# Side-chain swaps in a nanobody designed against HicA

## The target and its site

The target was the HicA protein of a Chloroflexota bacterium, or possibly one domain of it. The site combined helical surfaces with neighbouring loops rich in acidic residues.

Target sequence: MSTLARRQKLYGKISNKRCKNVRFKDICALLEMYDWVLDRIARNSHYIYVHQDYEGIVNIPRPHDSPNVKLPYCRNALRAIQEVINDDE

Starting nanobody (VHH, 120 residues): DVQLVESGGGLVQAGGSLGLSCAASGTLKRNPNMGWYRQAPGKQREMVATSRSNGKTDYADSAKGRFTISRDNAKNTVYLQMNSLKPEDTAVYYCNYIIRRYDRPSENYWGQGTQVTVSS

Co-folded model of the target and the binder:
């Protein structure tokens, strides 16, 4: 499966309104597939992502007791991914 | 099919000014994010200034207050006005146009570069 096909499949899964469980690895991979870069790992294992066309940061906390990230963080990441896209000007 | 052509580089004395321009040949499907980057000998290429399609601009700390990026969307052209030049600004300057796509690969275009040399 091509890199683009993997990206679109992962985006479809994570953006589905019925999706209640998002793995930490999956949201991080999605960010990276849209050219976000891990800038640093902050205190309490918060992964800080940046993008050259985005003012600010995206914070993805590594979960302690679960493979899953809380949905508000995932929705914020999806919103940030959309902010750097030129398609809908 | 899209080619970027930089112009305006050259030799200038420290404290001087230089204006760069970069125009796209061919047709762009969307308004791109436009930017200027530079690479000095033995160093990694670094961002100098960017102009996003939404009008937002960003500058490297080394350029802030001295350089101004601007664009003309009708001509698909980006400009960099460089004032108060220092020998440390000596580098090859590249323009970059990026169109980030939702459902397909990003379109990323680079020019061949223009030399800027600032003598002390």
């Amino acid at each position: 499966m091509s890199t683009l096909a993997r990206r679109q499949k992962l985006y479809g899964k994570i953006s589905n309104k019925r999706c209640k469980n998002v793995r930490f690895k999956d949201i991080c991979a999605l960010l990276e597939m849209y050219d976000w870069v891990l800038d640093r790992i902050a205190r309490n294992s918060h992964y800080i992502y940046v993008h050259q066309d985005y003012e600010g940061i995206v914070n993805i906390p590594r979960p302690h007791d679960s493979p899953n990230v809380k949905l508000p963080y995932c929705r914020n990441a999806l919103r940030a991914i959309q902010e750097v896209i030129n398609d809908d000007e | 099919d899209v080619q970027l052509v930089e112009s305006g580089g050259g030799l200038v004395q420290a404290g001087g000014s230089l204006g760069l321009s970069c125009a796209a040949s061919g047709t762009l499907k969307r308004n791109p994010n436009m930017g200027w980057y530079r690479q000095a000998p033995g160093k990694q290429r670094e961002m100098v200034a960017t102009s996003r399609s939404n009008g937002k601009t960003d500058y490297a700390d080394s350029a802030k207050g001295r350089f101004t990026i601007s664009r003309d969307n009708a001509k698909n052209t980006v400009y960099l006005q460089m004032n108060s030049l220092k020998p440390e600004d000596t580098a090859v300057y590249y323009c970059n146009y990026i169109i980030r796509r939702y459902d397909r690969p990003s379109e990323n275009y680079w020019g061949q570069g223009t030399q800027v040399t600032v003598s002390s």

All structures and binding outcomes were computed rather than measured. Residues were numbered sequentially along each chain, without an antibody numbering scheme.

In the starting model, the binder's CDR3 loop reached from target L4 and R7 across to target D35 and V84–D87, while CDR1 and CDR2 met target D53–E55, N86 and D87. Each round applied one or more swaps to the baseline, meaning the best binder so far, and was judged against it.

## CDR2 and CDR3 beside the acidic loops

Round 1 made S53→T in CDR2, where the serine had hydrogen-bonded to target N86. The variant was predicted to associate far less readily than the baseline. It had no reliable pose from which to read contacts. Threonine retains a hydroxyl, so its extra methyl, branching close to the backbone, may have been hard to accommodate.

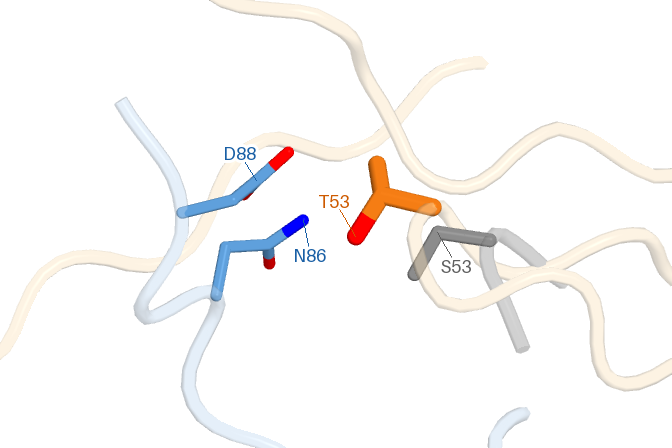
S53→T beside target N86 and D88, with the old side chain in gray, the new one in orange and target residues in blue. In every panel, a dashed line is a polar contact in that particular model; a bond that most other predictions lack is treated as absent in the text.

Round 2 combined R100→K/R104→K in CDR3. Binder R100 had formed salt bridges with target D35 and D53, lain against H51, V84 and I85, and bonded through its backbone to N86. Binder R104 had made a backbone hydrogen bond to target R7. When evaluated, the pair greatly hurt predicted binding, and the complex became uncertain. Lysine keeps the charge but lacks arginine's broad guanidinium group, which probably mattered more at position 100, although the swaps were not separated.

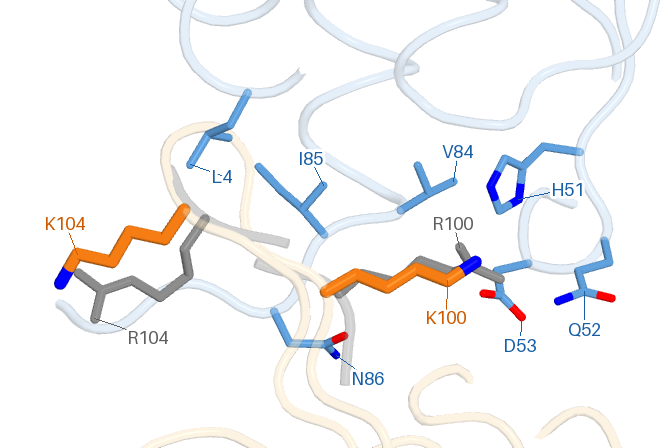
R100→K/R104→K with target L4, H51, D53 and V84–N86.

Round 3 introduced D103→Y in CDR3, removing a negative charge that had sat close to target D87. Modelled binding was far weaker than the baseline's, with no dependable placement on the target. Relieving charge repulsion would ordinarily help, so the contacts did not explain this result.

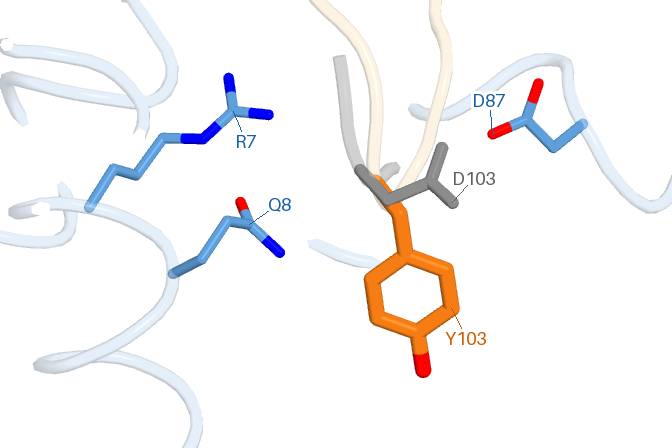
D103→Y, superposed on the baseline pose, near target R7, Q8 and D87.

Round 4 tested K56→R/D103→H, changing the same aspartate along with a CDR2 lysine that had paired with target E55. Put simply, the binder was expected to stick far less tightly, and its pose was unresolved. Both replacements of binder D103 introduced a ring, which may have disturbed the loop's shape, but a contribution from K56→R could not be excluded.

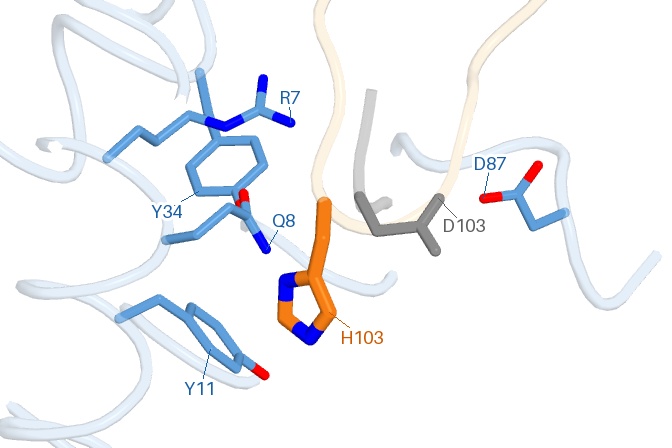
D103→H, superposed on the baseline pose, near target R7, Y11, Y34 and D87.

Round 5 made Y102→L in CDR3. The tyrosine had rested against target Y11, with backbone hydrogen bonds to R7, Y34 and D87. This variant was predicted to associate far more readily and became the baseline. The leucine nestled against target Y11, Y34 and I85, and its backbone bonded to R7, Q8 and Y34, while binder R52 lost contact with target Y54. A compact aliphatic side chain apparently fitted this hydrophobic patch better than a long ring with a polar tip.

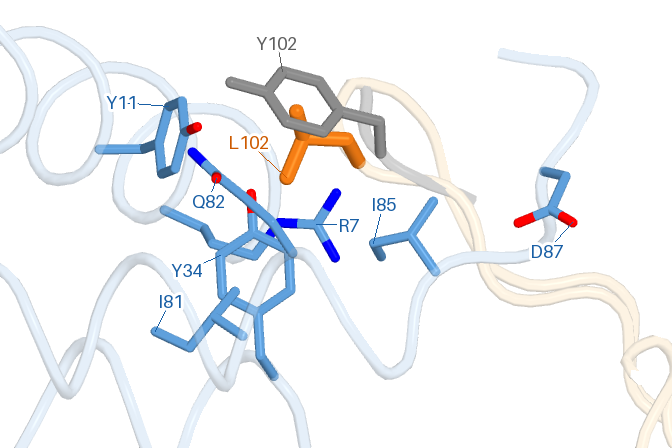
Y102→L among target R7, Y11, Y34, I85 and D87.

Round 6, with Y102→L now in place, tried S53→D at the serine bonded to target N86. The swap neither helped nor hurt computed binding appreciably and was not kept. The new aspartate preserved the hydrogen bond and also lay against target N86, suggesting that another short polar residue could fill the same role.

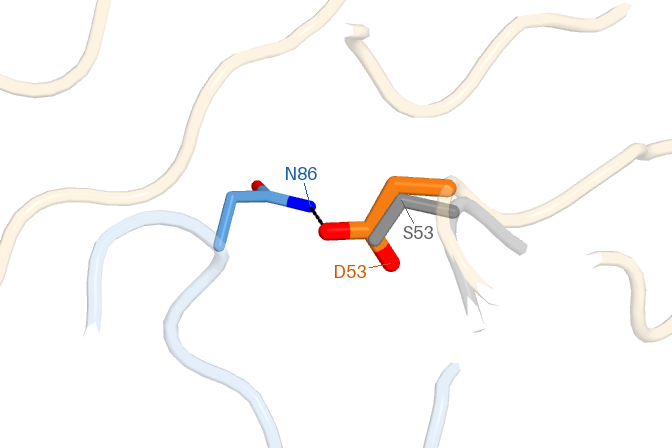
S53→D beside target N86.

Round 7 made R104→G, removing the side chain from a residue whose backbone had bonded to target R7. Predicted binding was on par with that of the baseline, which stayed unchanged. Glycine made the same bond, so the arginine side chain appeared dispensable. This also pointed toward R100→K as the likelier problem in round 2.

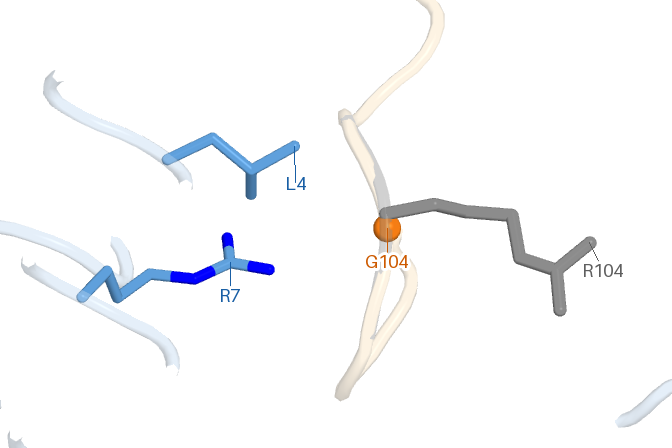
R104→G near target L4 and R7.

Round 8 paired S53→L/R104→T, at the positions hydrogen-bonded to target N86 and R7, respectively. The binder was modelled as sticking less tightly. The threonine retained the backbone bond, whereas the leucine only grazed target N86 and D87. A bulky nonpolar group beside this polar loop was the more plausible cause, although neither swap was tested alone.

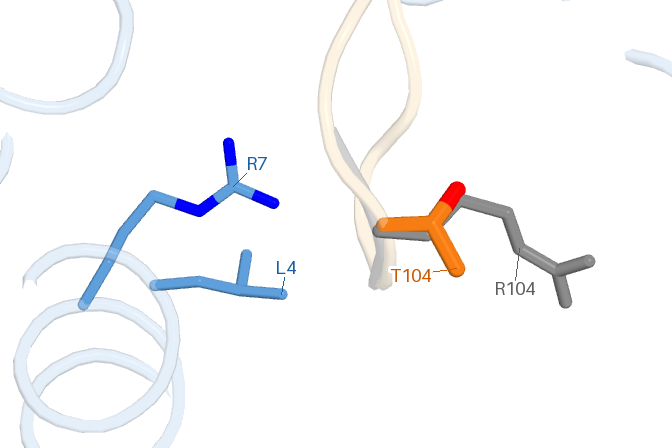
R104→T near target L4 and R7.

Round 9 applied R100→Q/R104→E to the arginine bridging target D35 and D53 and the one whose backbone met target R7. The variant was predicted to associate far less readily, and no trustworthy pose emerged. Glutamine cannot form salt bridges, and glutamate brought negative charge toward an already acidic site. Either could have contributed.

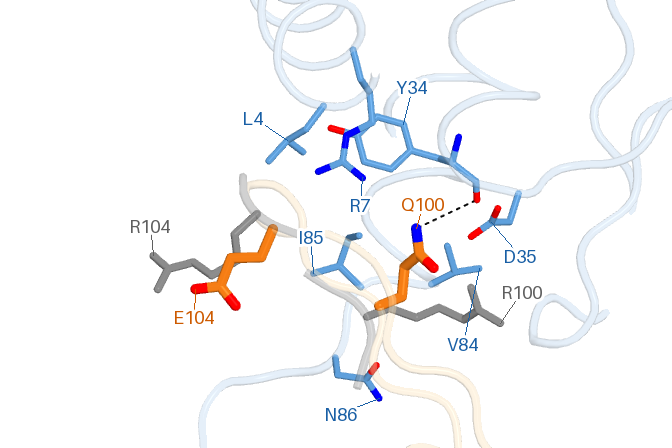
R100→Q/R104→E with target L4, R7, D35 and V84–N86.

## CDR1 and its neighbours around target D53 and N86

Round 10 made N33→F in CDR1, where the asparagine had hydrogen-bonded to target D53 and N86. On evaluation, the swap hurt predicted binding. The ring lay against target D53, V84 and N86 without those bonds, and binder S53 also lost its bond to target N86. Gains elsewhere, including a hydrogen bond from binder Y37 to target Q52, apparently did not make up for covering polar groups with a nonpolar ring.

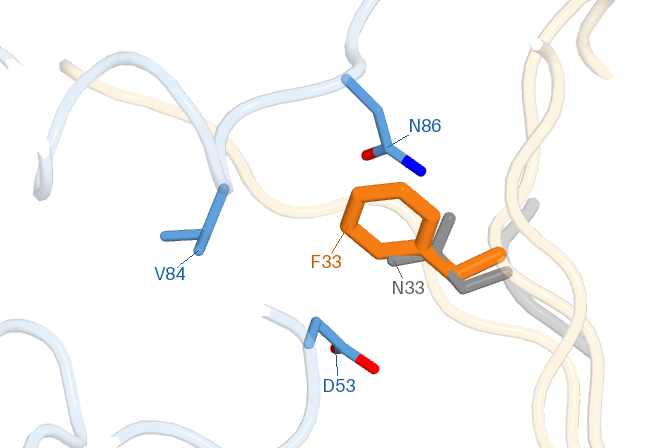
N33→F beside target D53, V84 and N86.

Round 11 introduced I99→S in CDR3, where the isoleucine had leaned on target N86. Computed binding was far weaker than the baseline's, and the binder could not be placed reliably. The larger hydrophobic side chain may have supported both that contact and the loop around binder R100.

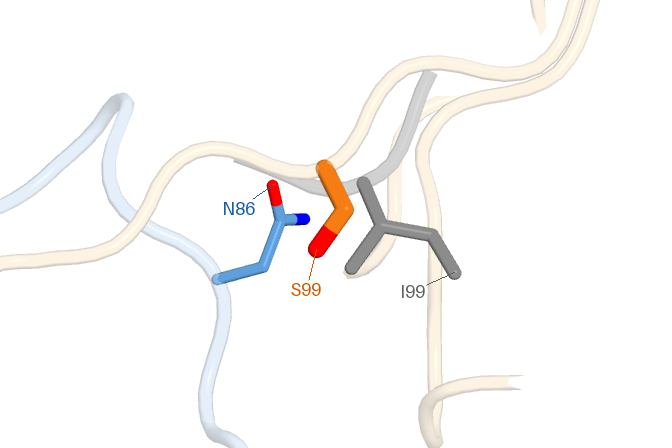
I99→S beside target N86.

Round 12 tested P32→R at a CDR1 proline that had only brushed target N86. In short, the binder was expected to hold on less tightly. The arginine likewise made little contact and found no acidic partner. Binder I98 and R100 gained backbone bonds to target N86 and D87, respectively, while binder S53 lost its hydrogen bond. These mixed shifts offered no clear explanation.

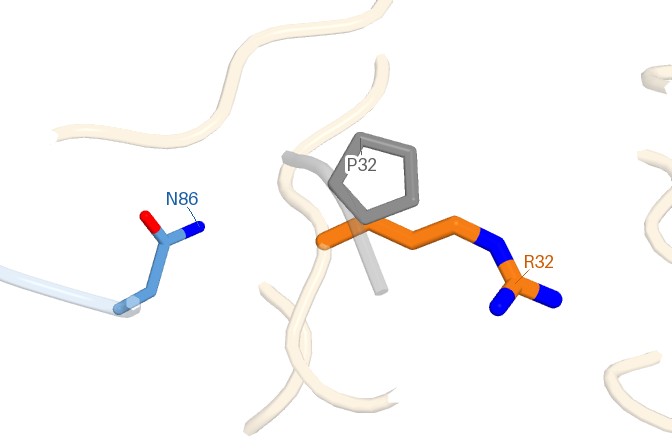
P32→R near target N86.

Round 13 combined N33→V/K56→R, replacing the asparagine bonded to target D53 and N86 and the lysine paired with target E55. The variant was predicted to associate less readily. Binder R56 maintained the salt bridge, but V33 scarcely reached its target neighbours, and binder S53 again lost its bond. As with phenylalanine, the absence of a polar group at position 33 was a plausible cause, though it was not isolated here.

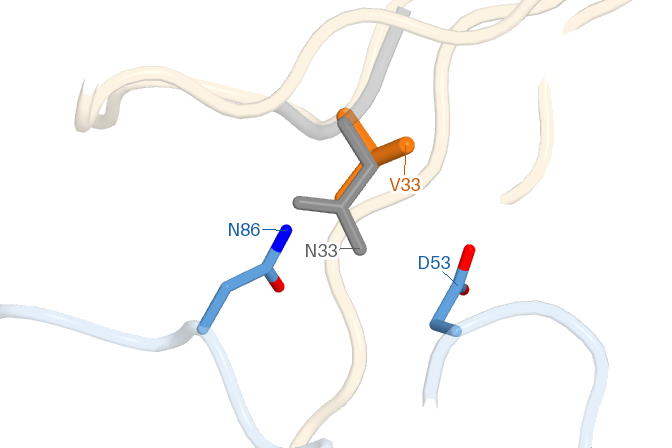
N33→V near target D53 and N86.

Round 14 made N33→T/D58→N, changing the same asparagine together with a CDR2 aspartate that had lacked any steady target contact. The pair greatly helped modelled binding and joined Y102→L in the baseline. Binder T33 hydrogen-bonded to target N86 and rested against target D53. Binder N58 bonded to the backbone of target Q52 and Y54 and lay along Y54 and E55. Binder T50 also engaged target Q52, and binder R52 reached target E83, although the bond from binder S53 disappeared.

Unlike a carboxylate, the amide at position 58 could donate hydrogen bonds and approach an acidic loop without repulsion, while threonine kept position 33 polar. Both features may have helped, but their shares remained unknown.

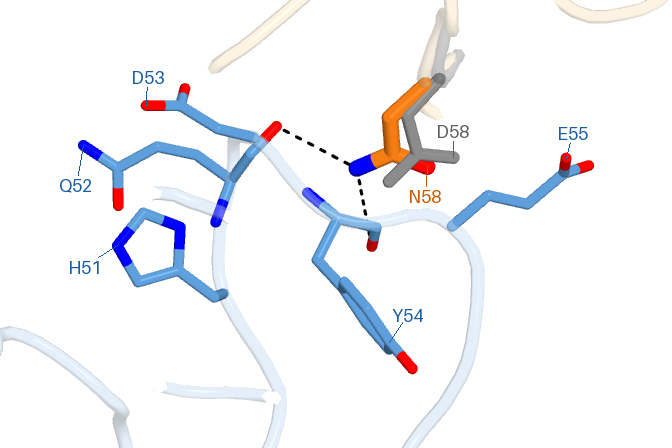
D58→N beside target H51–E55, with the earlier binder superposed on the variant's pose.

## Contacts across the target's loops and helices

Round 15 tested R100→T alone, at the arginine that paired with target D35 and D53 and lay against H51, V84 and I85. Predicted binding was far weaker than that of the updated baseline, with no credible pose. A short, neutral threonine presumably could not reach across these residues or complement the acids. Together with the lysine and glutamine variants, this suggested that both the charge and the shape of arginine mattered.

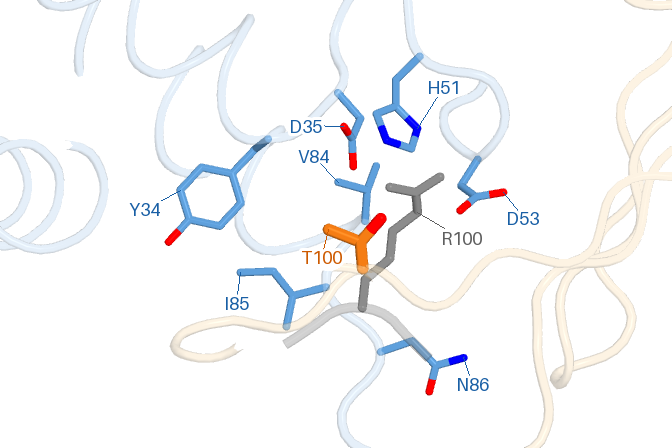
R100→T among target D35, H51, D53 and V84–N86.

Round 16 made N58→Y, where the asparagine had bonded to the backbone of target Q52 and Y54. The binder was expected to stick far less tightly. The tyrosine lay along target D53–E55 and bonded to the D53 backbone instead. Binder T50 lost its hold on target Q52, and binder T33 no longer rested on target D53. The larger ring probably prevented the close fit that the amide had allowed.

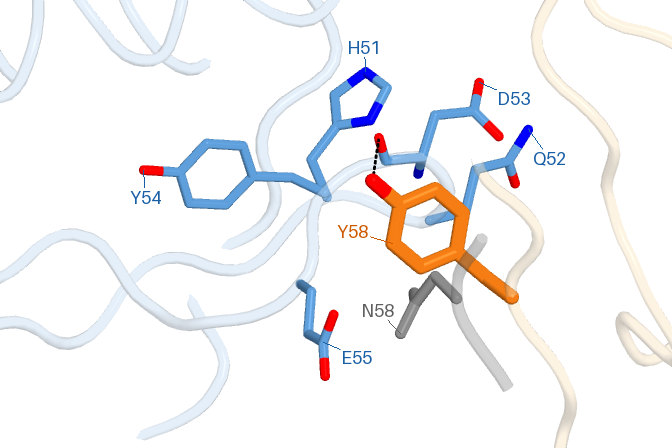
N58→Y beside target H51–E55.

Round 17 tried P32→V at the proline in marginal contact with target N86. The variant was predicted to associate about as readily as the baseline and was not retained. Valine remained peripheral. Binder N31 gained a hydrogen bond to target N86, while binder T50 and R52 lost some packing. Position 32 seemed to tolerate a compact residue better than the long, charged arginine.

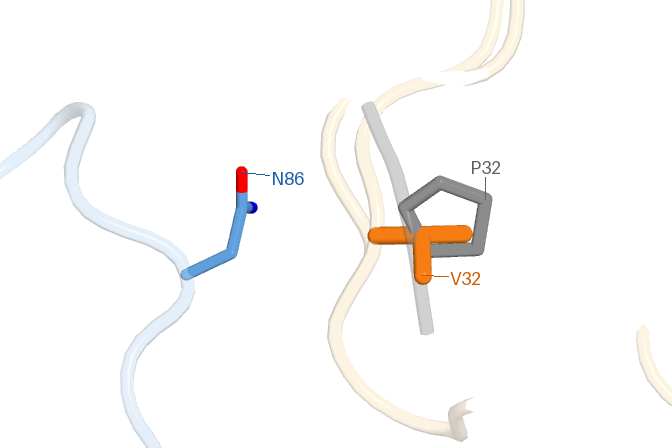
P32→V near target N86.

Round 18 combined T57→Y/L102→N. The CDR2 threonine had only skimmed target E55, whereas the leucine had sat against target Y11, Y34 and I85. When evaluated, the pair severely hurt computed binding. Binder Y57 remained marginal. Binder N102 hydrogen-bonded to target Y34 and still touched I85, but lost Y11 and kept a backbone bond only to R7. Placing a polar amide in the hydrophobic patch was the likelier cause, although T57→Y could have contributed.

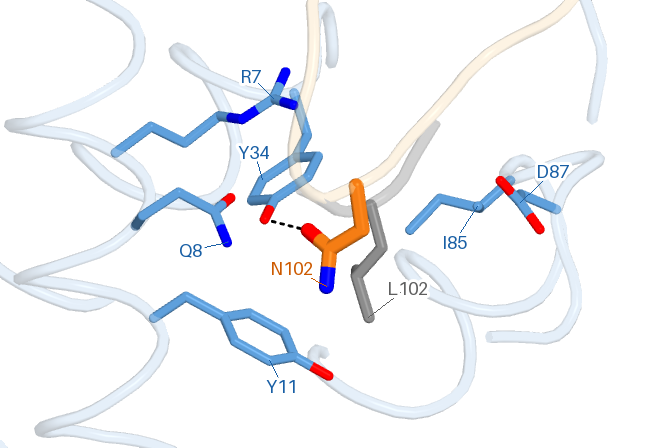
L102→N among target R7, Q8, Y11, Y34, I85 and D87.

Round 19 made R52→V in CDR2. The arginine had formed a salt bridge with target E83, bonded to the backbone of target D53 and E83, and lain against V84. Modelled binding was far weaker than the baseline's. Valine touched only target D53, and binder N58 lost its bond to target Q52. New hydrogen bonds from binder T50 and S53 apparently could not replace the arginine's charge and its reach from loop to helix.

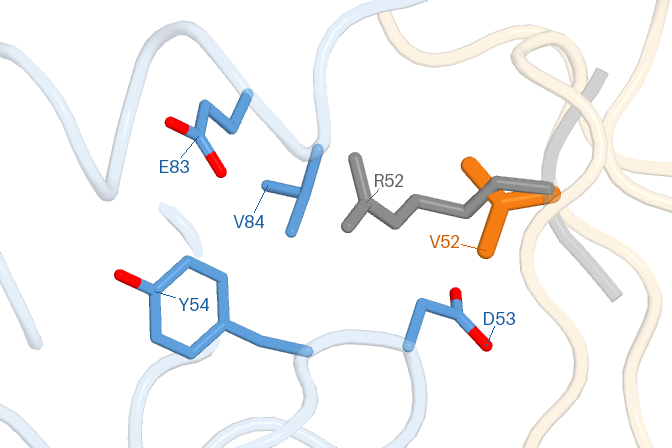
R52→V with target D53, Y54, E83 and V84.

## The complete interface

The best design came from round 14 and carried N33→T/D58→N/Y102→L. It was predicted to bind far better than the starting nanobody, with a confidently modelled interface.

Final sequence: DVQLVESGGGLVQAGGSLGLSCAASGTLKRNPTMGWYRQAPGKQREMVATSRSNGKTNYADSAKGRFTISRDNAKNTVYLQMNSLKPEDTAVYYCNYIIRRLDRPSENYWGQGTQVTVSS

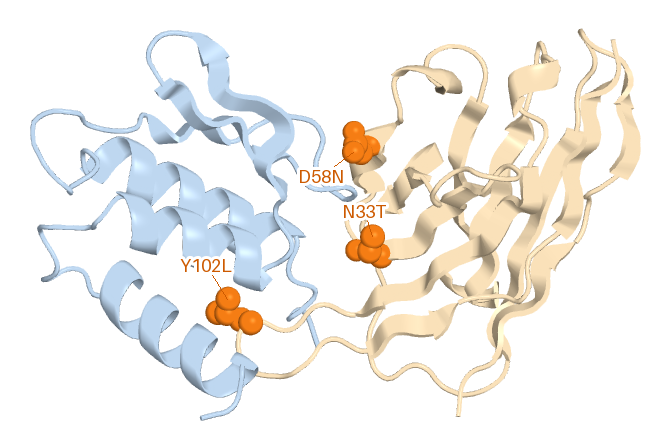
The final complex, with the target in pale blue, the binder in pale orange and side chains differing from the start as orange spheres.

The predictions favored arginine at binder positions 100 and 52, the first pairing with target D35 and D53 and the second with target E83. They favored leucine at binder position 102, against target Y11, Y34 and I85. They also favored small, neutral hydrogen-bonding residues at binder positions 33 and 58, facing target N86 and the backbone of target Q52–Y54, although that gain was seen only as a pair.

Binder position 104 acted through its backbone and tolerated glycine, while position 32 accepted valine and position 53 accepted aspartate. Binder I99 and D103 were best left alone, despite the like charge beside the latter. The predictions argued against replacing either anchoring arginine, and against nonpolar residues at 33, a bulky ring at 58, tyrosine or asparagine at 102, threonine or leucine at 53, and arginine at 32. On this acidic site, positive charge appeared useful where the side chain could reach a specific partner.